# Changes to an antibody Fv against a Nocardioides immunity protein

The target was a contact-dependent growth inhibition system immunity protein from Nocardioides, possibly one domain of it.

Target sequence: MPTLSEFVAGFLHQDWPDDFATVDDVAREYLALEPHKASTLARDVRTLLDGDHSEDDLRRILEGLGSQYWPPGDGITHREYLQGLLRIAETGGPASRE

Starting Fv, numbered sequentially along VH and along VL: VH: QVQLVESGPGLVQPSQSLSITCTVSGFSLTDYAVHWVRQSPGKGLEWLGVIFGNGYTYYNAAFISRLSITKDNSKSQVFFKMNSLQPNDTAVYYCDRGDPGKSGMDYWGQGTLVTVSA VL: DVLMTQSPLSLPVSLGDQASISCRSSQTVQRSFGINYLEWYLQKPGQSPKLLIYKGSNRAYGVPDRFSGSGSGTDFTLKISRVEAEDLGVYYCFQVYQPNFTFGGGTKLEIK

The two are predicted to dock like this:
């Protein structure tokens, strides 16, 4: 999961200020800076989602990658967050804009 | 118009089970979490558990052995079941919507009073 | 469990006064991005609680700007700049930092 690890370590780290309105904006900024990584991010996230992981497993994996984002504080599960991240990575390809 | 409505039995005898149905409208249960909270004179507000859009649940550890939260997305209903009620379980029980974008329980039901006879 | 301690238990005011309500957590409720997983609710007499503030300082939709939340980490304050009759009731803080999610004991805002 090299691209997911890079994203989590660099962008879901506590050093980021409150400039973003949502956690999804963090992912969009990553892909705006690194648009060629959208397909490998999607692959890494899909691999994680397709694994036989519990909610607690996903929490431990993301925390182990350095994530400090807390999805239940936003009313979603870790799996739901990753599903949203996958959708952003799949729509954030070279020509994609919201 | 977002609305949540609790429907419960009112009176329950000791050691019986409590079943409450939360019927929601104006939003999809696949998109929002639903929390359960109760309020009693002795304990104030107590968070009991949550069911997320994907069906995963967290429970308050003090209740996990006797509490089950489930739902039927197609019926827009969340089901609260608690076993082995005692008089100190007398409370108003609420279901509440958790907003995934803003965090917080932004819409609450009117609550249903459950009295456990002494 | 994260223990949430509110003070005062009762806050008598005159209409038009500023009011200030404190909430202290037994451990930090702040996470990444400086986000404080702390909420404020108002329960008016005979009503369900209503969300006022989320993430420490953000006003919920429709909440008047006379309400403000501040603080970080373990110490939080809700301020009402000019108390109106519709503001009377019991105020609760609530943490969504970690399960079990927990409420404070409440602060009753009432007329002198």
């Amino acid at each position: 999961m090299p691209t997911l690890s890079e994203f989590v370590a660099g962008f879901l780290h506590q050093d980021w200020p409150d400039d973003f309105a949502t956690v999804d904006d963090v992912a969009r900024e990553y892909l705006a800076l690194e648009p060629h990584k959208a397909s490998t991010l999607a692959r890494d996230v899909r691999t994680l989602l397709d694994g036989d992981h519990s909610e607690d497993d996903l929490r431990r994996i993301l925390e182990g990658l350095g994530s400090q984002y807390w999805p239940p504080g936003d009313g979603i599960t870790h799996r739901e967050y990753l599903q949203g991240l996958l959708r952003i990575a799949e729509t954030g390809g070279p020509a994609s804009r919201e | 118009q977002v609305q949540l409505v609790e429907s419960g039995p009112g009176l329950v005898q000791p050691s019986q089970s409590l079943s409450i149905t939360c019927t929601v409208s104006g939003f999809s249960l696949t998109d929002y979490a639903v929390h359960w909270v109760r309020q009693s004179p002795g304990k104030g507000l107590e968070w009991l558990g949550v069911i997320f859009g994907n069906g995963y649940t967290y429970y308050n550890a003090a209740f996990i052995s006797r509490l089950s939260i489930t739902k039927d997305n197609s019926k827009s209903q969340v089901f609260f079941k608690m076993n082995s009620l005692q008089p100190n379980d007398t409370a108003v029980y609420y279901c509440d919507r958790g907003d995934p974008g803003k965090s917080g329980m932004d819409y609450w039901g009117q609550g249903t009073l459950v009295t456990v006879s002494a | 469990d994260v223990l949430m301690t509110q003070s005062p238990l009762s806050l008598p005011v005159s209409l038009g006064d500023q009011a200030s309500i404190s909430c202290r957590s037994s451990q930090t409720v702040q996470r990444s991005f400086g986000i404080n997983y702390l909420e404020w609710y108002l329960q008016k007499p005979g009503q369900s609680p209503k969300l006022l503030i989320y993430k420490g300082s953000n006003r919920a939709y429709g909440v008047p700007d006379r309400f403000s939340g501040s603080g970080s980490g373990t110490d939080f304050t809700l301020k009402i700049s000019r108390v109106e009759a519709e503001d009377l009731g019991v105020y609760y803080c609530f943490q969504v930092y970690q399960p079990n999610f927990t409420f404070g004991g409440g602060t009753k805002l009432e007329i002198k």

Nothing here rests on binding measurements; every structure and effect was computed.

Mutant 1. VL was changed from R to D at position 31 and from Y to I at position 37. Both old CDR-L1 residues lay against target W70, and VL Y37 also met target G73. The predicted outcome was a large loss of affinity. No reliable bound structure emerged, and the starting design remained the parent. Shorter side chains may have left the target's indole ring poorly covered.

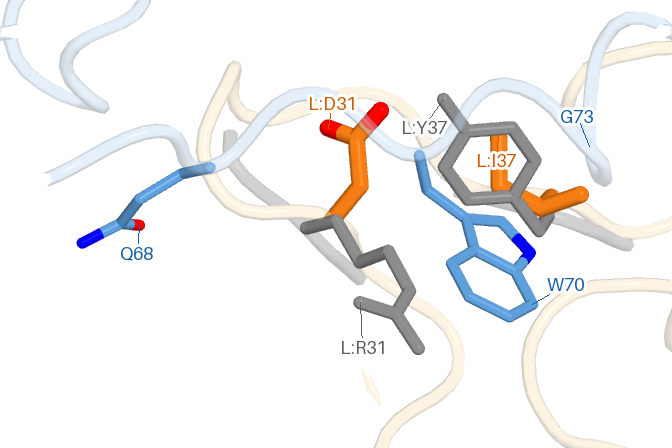
VL R to D at position 31 and Y to I at position 37, overlaid on the parent's pose near target Q68, W70 and G73, with old side chains gray, new ones orange and target residues blue. Each close-up shows one of several predicted models, with close polar atoms joined by dashes; the description keeps to bonds found in a majority of the models.

Mutant 2. S became G at both VH position 103 and VL position 32. VH S103 had hydrogen-bonded to the backbone of target G73; VL S32 had bonded to the backbone of target Q68 and Y69 and rested against Q68. Modelled engagement of the target intensified greatly, and this mutant became the parent. VH G103 only grazed target G73 and D74, and VL G32 only brushed Q68. Losing hydrogen bonds does not explain a gain, but one or both glycines may have let a loop settle more comfortably.

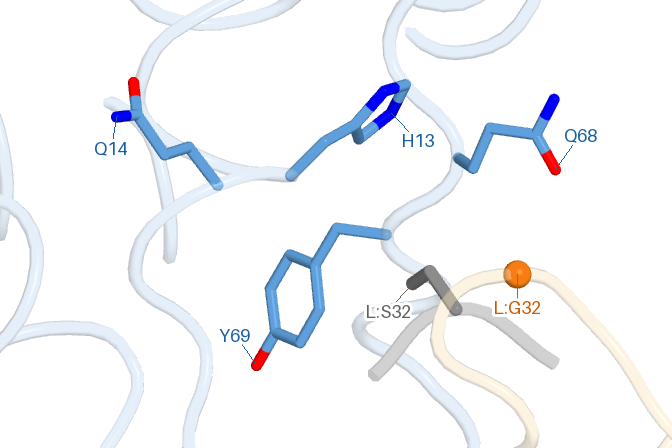
VL S to G at position 32, with target H13, Q14, Q68 and Y69.

Mutant 3. In VL, Y became L at position 97 and Q became F at position 98. VL Y97 had bonded to target W70 through its backbone, while VL Q98 hardly reached it. As a result of these changes, predicted affinity decreased sharply. The complex could not be modelled with confidence, and mutant 2 stayed the parent. A backbone bond depends on loop shape, which the new side chains may have disturbed.

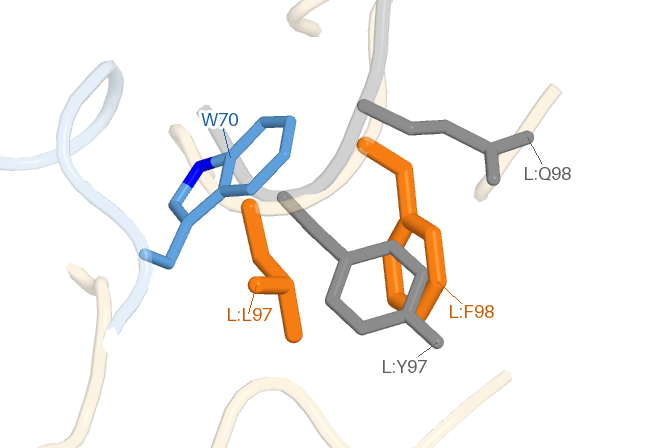
VL Y to L at position 97 and Q to F at position 98, with target W70.

Mutant 4. The changes were Y to M at VH position 56 and G to D at VL position 32. VH Y56 had rested on target E55 and T77, and VL G32 had skimmed target Q68. The prediction was a large loss of affinity. With no dependable binding arrangement, the pair was dropped. Methionine removed a polar group near T77, and aspartate may have crowded CDR-L1; either could have been responsible.

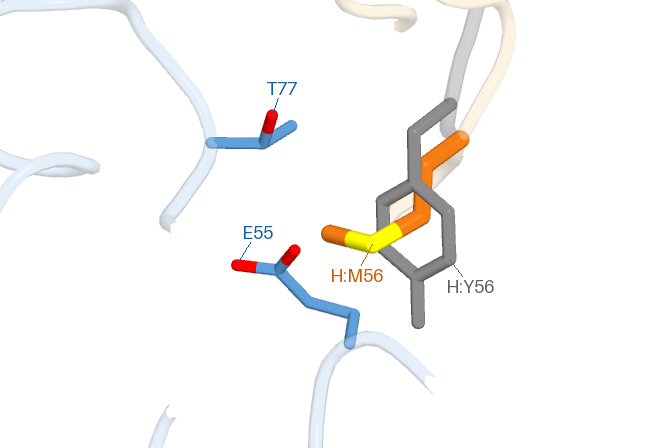
VH Y to M at position 56, with target E55 and T77.

Mutant 5. In VH, F became G at position 52 and K became A at position 102. VH F52 had covered target P72, G75, I76 and T77, whereas VH K102 had only grazed D74. Computed engagement of the target waned greatly. The model gave no trustworthy placement, and the parent was kept. Removing the ring probably left a gap, although the lost positive charge may also have mattered.

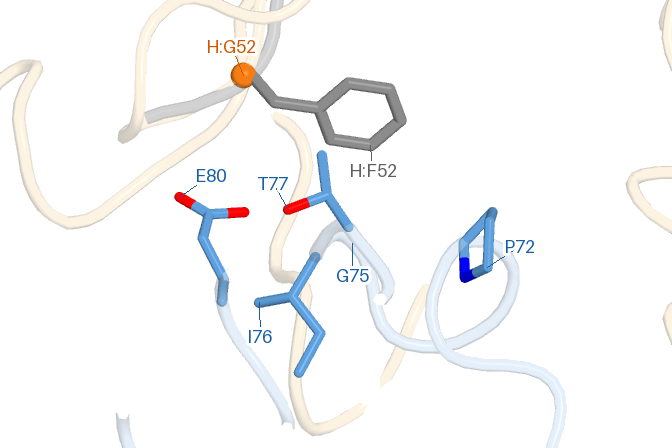
VH F to G at position 52, overlaid on the parent's pose with target P72, G75, I76, T77 and E80.

Mutant 6. N became A at VH position 54, and R became I at VL position 31. VH N54 had hydrogen-bonded to target T77 and lain against E80, to which its backbone also bonded. VL R31 had leaned on target W70. With these changes, expected affinity fell steeply. The binding geometry was uncertain, and neither change was kept. Alanine has no polar side chain to offer T77, and isoleucine lacks arginine's reach and charge.

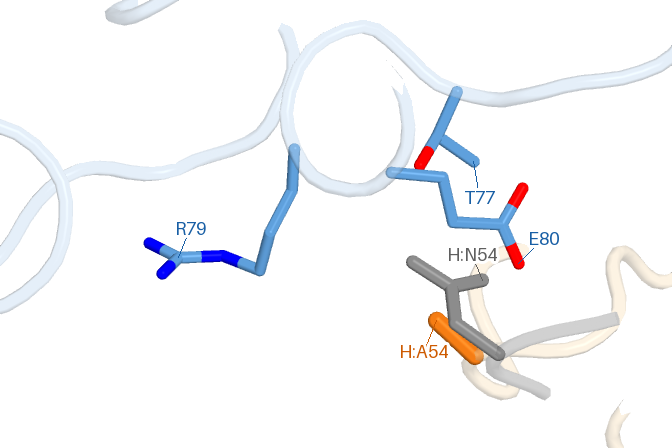
VH N to A at position 54, with target T77, R79 and E80.

Mutant 7. VH was changed from N to P at position 54 and from G to R at position 101. VH N54 had bonded to target T77 and E80, and VH G101 had shared a backbone-to-backbone hydrogen bond with target D74. The predicted outcome was much weaker binding. No convincing complex formed, so the parent stood. Proline lacks a backbone NH and restricts loop shape, while arginine may not have fitted where glycine approached the target so closely.

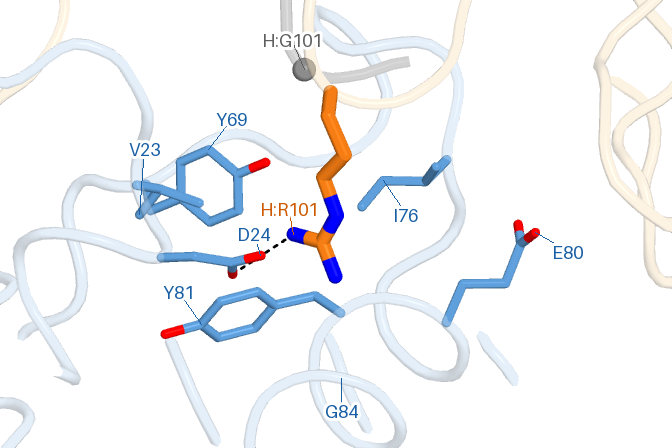
VH G to R at position 101, with target residues including Y69, I76, E80 and Y81.

Mutant 8. In CDR-H2 of VH, N became S at position 54 and Y became H at position 56. Both old residues had contacted target T77, with VH N54 also meeting E80 and VH Y56 meeting E55. Modelled engagement weakened severely. The Fv could not be placed reliably, and the pair was discarded. Both replacements were polar but shorter, so reach may have mattered as much as hydrogen-bonding ability.

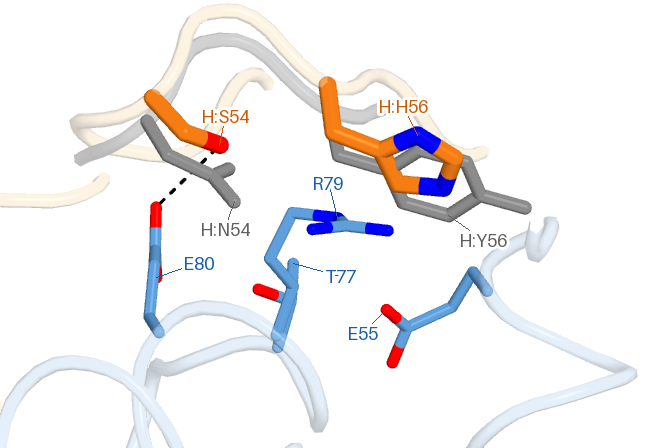
VH N to S at position 54 and Y to H at position 56, with target E55, T77, R79 and E80.

Mutant 9. In VH, F became L at position 52 and K became R at position 102. VH F52 had lain across target P72 and G75 to T77, and VH K102 had been in faint contact with D74. As a result, predicted affinity decreased greatly. The bound arrangement was unresolved, and the parent stayed. Hydrophobicity and charge were both preserved, which suggested that shape mattered, perhaps the flat face of phenylalanine.

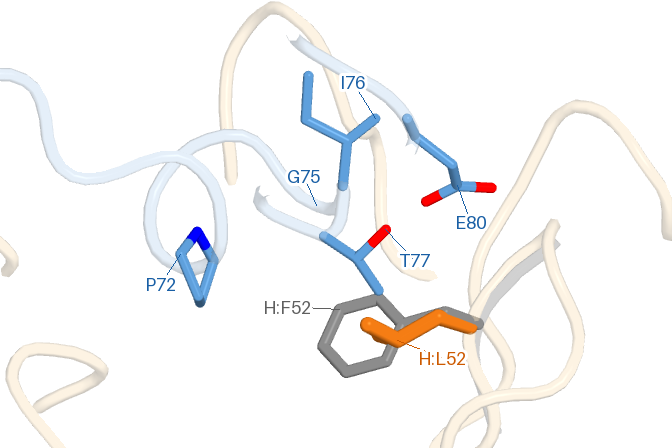
VH F to L at position 52, overlaid on the parent's pose with target P72, G75, I76, T77 and E80.

Mutant 10. VL was changed from Y to F at position 37 and from V to A at position 96. VL Y37 had pressed against target W70 and G73; VL V96 had touched G73 and bonded to W70 through its backbone. The prediction was a large drop in affinity. No credible complex resulted, and the changes were set aside. Only a hydroxyl and two methyl groups had gone, so the fit here may have been exacting.

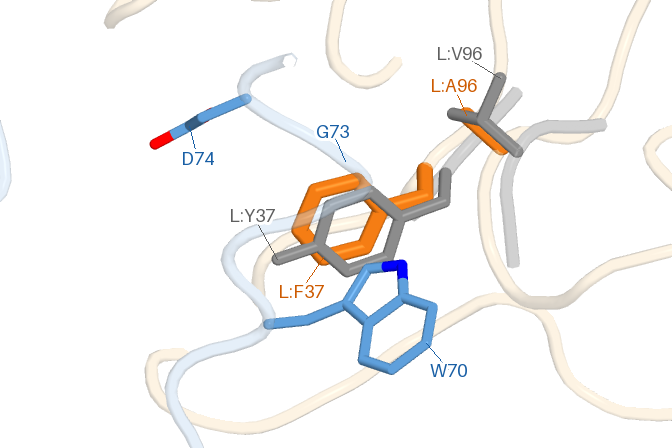
VL Y to F at position 37 and V to A at position 96, with target W70, G73 and D74.

Mutant 11. In VH, Y became K at position 58 and G became K at position 101. VH Y58 had rested on target P72, and VH G101 had bonded to the backbone of D74. Computed engagement waned sharply. The model settled on no firm placement, and the parent was retained. Lysine probably covered proline less well than a ring did, and a long side chain at VH 101 may again have been hard to accommodate.

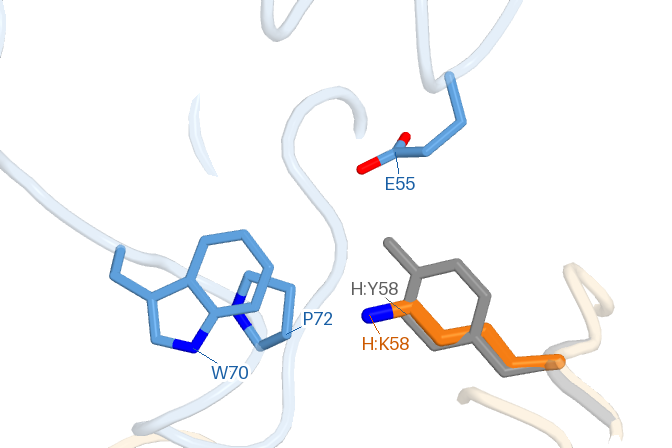
VH Y to K at position 58, overlaid on the parent's pose with target E55, W70 and P72.

Mutant 12. N became L at VH position 54, and R became Q at VL position 31. VH N54 had bonded to target T77 and E80, while VL R31 had flanked W70. Following these changes, expected affinity decreased steeply. No dependable structure was obtained, and the pair was dropped. Leucine roughly matched asparagine's shape but could not replace its side-chain hydrogen bond, and glutamine gave up arginine's charge.

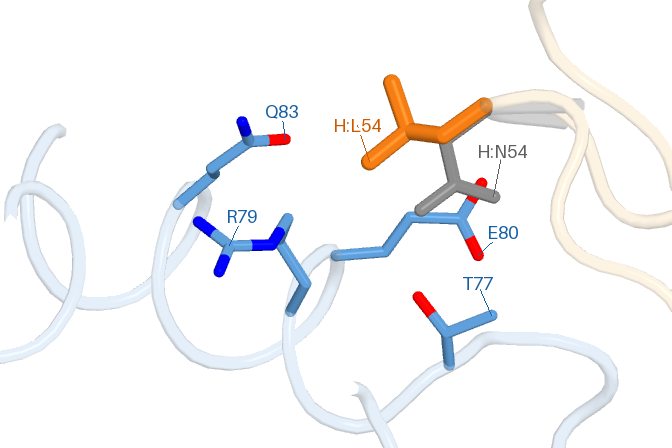
VH N to L at position 54, with target T77, R79, E80 and Q83.

Mutant 13. In VL, V became I at position 96 and Y became I at position 97. Both old residues had made backbone hydrogen bonds to target W70, and VL V96 had also touched G73. The predicted outcome was a loss of affinity, and mutant 2 remained the parent. Both backbone bonds survived, but VL I96 no longer lay against G73. VL R31 gained a salt bridge to target E63, and VL F33 reached Q14. The Fv may have shifted into a poorer fit despite those additions.

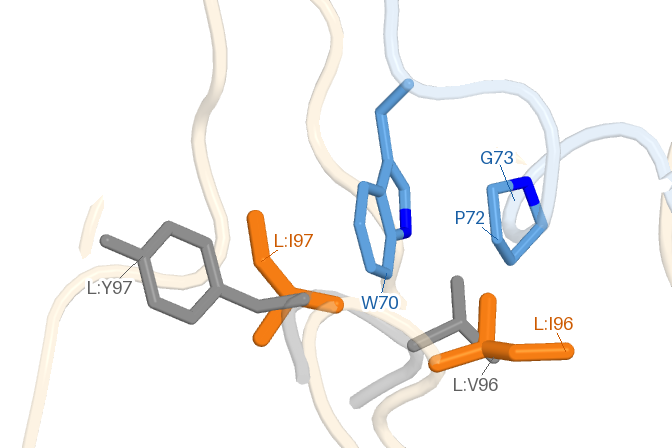
VL V to I at position 96 and Y to I at position 97, with target W70, P72 and G73.

Mutant 14. F to G at VH position 52 was combined with R to I at VL position 31. VH F52 had covered target P72 and G75 to T77, and VL R31 had adjoined W70. Modelled engagement diminished greatly. The complex was poorly defined, and the parent stood. Each change had already appeared in another unfavorable pair, and together they probably weakened both chains' hold.

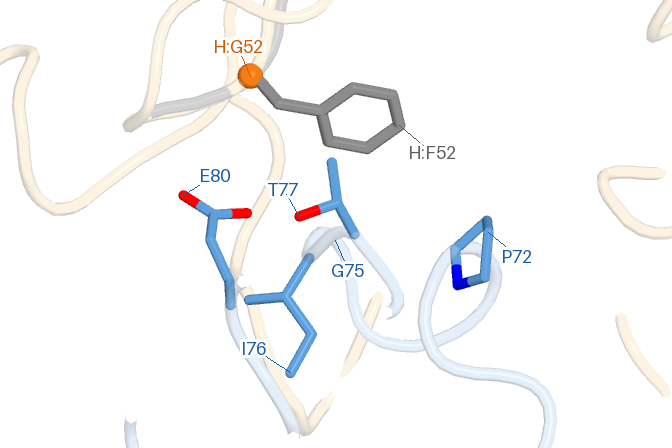
VH F to G at position 52, overlaid on the parent's pose with target P72, G75, I76, T77 and E80.

Mutant 15. In VH, N became D at position 54 and Y became W at position 58. VH N54 had bonded to target T77 and E80, and VH Y58 had sat against P72. With these changes, predicted affinity roughly held, and the parent was not replaced. VH D54 kept both hydrogen bonds and rested on T77 and E80, but brought a negative charge close to E80. VH W58 covered target W70 as well as P72. Extra packing may have offset the repulsion, or both changes may have been nearly neutral.

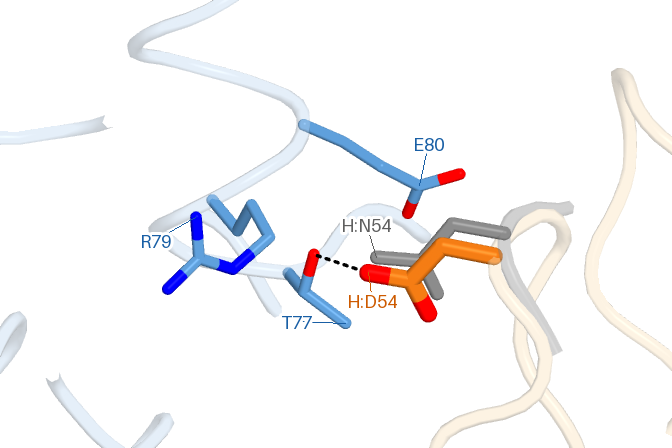
VH N to D at position 54, with target T77, R79 and E80.

Mutant 16. In VH, Y became E at position 56 and P became R at position 100. VH Y56 had lain on target E55 and T77, while VH P100 had only skimmed D74 and I76. The predicted outcome was a gain of affinity, and this mutant became the parent. VH E56 hydrogen-bonded to target T77, formed a salt bridge with R79 and lay against both, though close to the like-charged E55. VH R100 settled against target I76. Elsewhere, VH Y58 gained a hydrogen bond and packing with target E55, VL F33 reached Q14, and VH F52 left P72. The new contacts plausibly outweighed the repulsion, but neither change was tested alone.

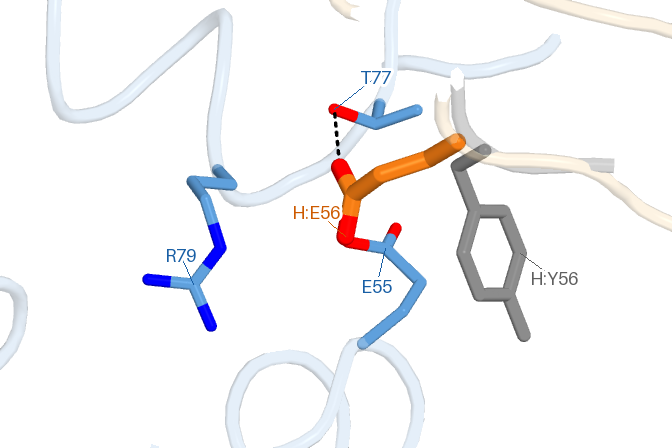
VH Y to E at position 56, with target E55, T77 and R79.

Mutant 17. In VH, F became H at position 52 and G became L at position 103. VH F52 had covered target G75, I76 and T77, and VH G103 had grazed G73 and D74. Computed engagement waned severely. No reliable complex was found, and mutant 16 stayed the parent. Histidine's smaller, more polar ring may have suited this patch poorly, or leucine may have crowded CDR-H3.

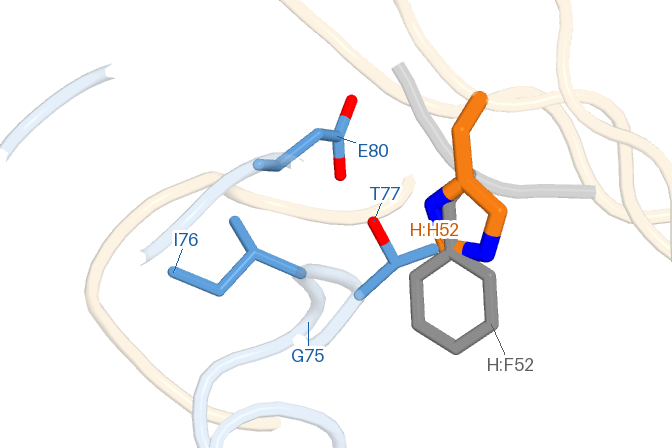
VH F to H at position 52, with target G75, I76, T77 and E80.

Mutant 18. Y became D at VH position 32, and K became N at VL position 55. VH Y32 had made no lasting target contact, while VL K55 had formed a salt bridge with target D74. As a result, predicted affinity decreased, and the parent was kept. Neither new residue held a stable contact, although VH R100 gained a salt bridge to target E80. The lost pairing with D74 was the likeliest cause, but an indirect effect of VH D32 remained possible.

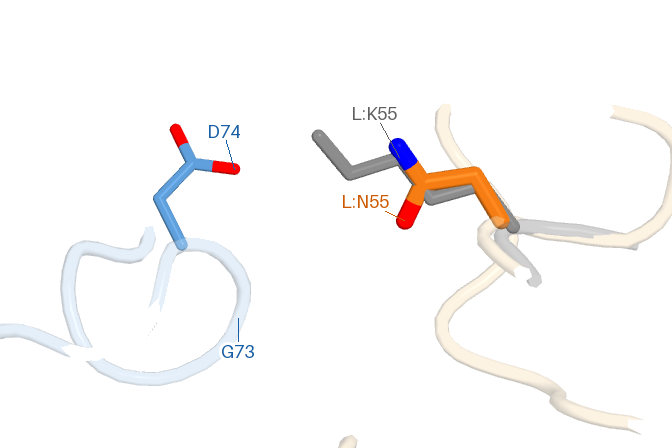
VL K to N at position 55, with target G73 and D74.

Mutant 16 was the best design overall, predicted to bind far better than the start, with moderate confidence in its interface. It carried Y to E at position 56, P to R at position 100 and S to G at position 103 in VH, and S to G at position 32 in VL.

Final sequence: VH: QVQLVESGPGLVQPSQSLSITCTVSGFSLTDYAVHWVRQSPGKGLEWLGVIFGNGETYYNAAFISRLSITKDNSKSQVFFKMNSLQPNDTAVYYCDRGDRGKGGMDYWGQGTLVTVSA VL: DVLMTQSPLSLPVSLGDQASISCRSSQTVQRGFGINYLEWYLQKPGQSPKLLIYKGSNRAYGVPDRFSGSGSGTDFTLKISRVEAEDLGVYYCFQVYQPNFTFGGGTKLEIK

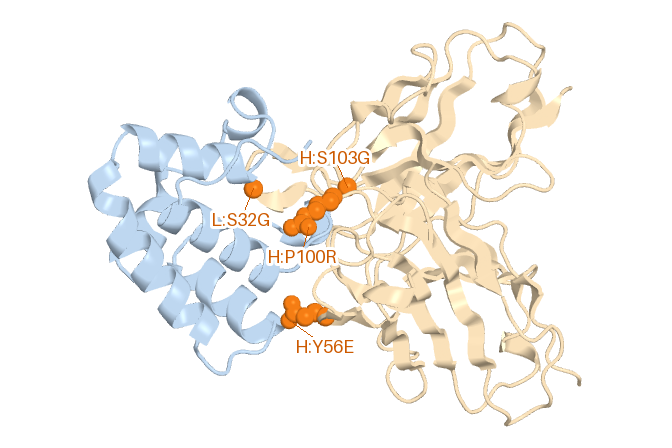
The whole final complex, with the target pale blue, the binder pale orange and side chains differing from the start as orange spheres.

Because changes always came in pairs, preferences at single positions remained inferences. Around target W70 and G73, the predictions favored keeping long, basic VL R31, aromatic VL Y37, and the CDR-L3 loop, where VL V96 supplied a backbone bond and VL P99 added packing. VL F33 spread its ring over target L12 to Q14, W16, P17, Q68 and Y69, with VL I35 also on P17. Target D74 was served by the positive charge of VL K55 and the backbone of VH G101.

Along target G75 to E80, the predictions favored a flat hydrophobic ring at VH 52, a short hydrogen-bonding N or D at VH 54, and glutamate at VH 56 facing R79, together with arginine at VH 100 on I76. An aromatic residue at VH 58 suited target P72. They disfavored pairs that put side chains on the glycines at VH 101, VH 103 or VL 32, replaced VH F52 or VL R31, made VH 54 nonpolar, altered the VL residues around target W70, or removed the charge opposite D74.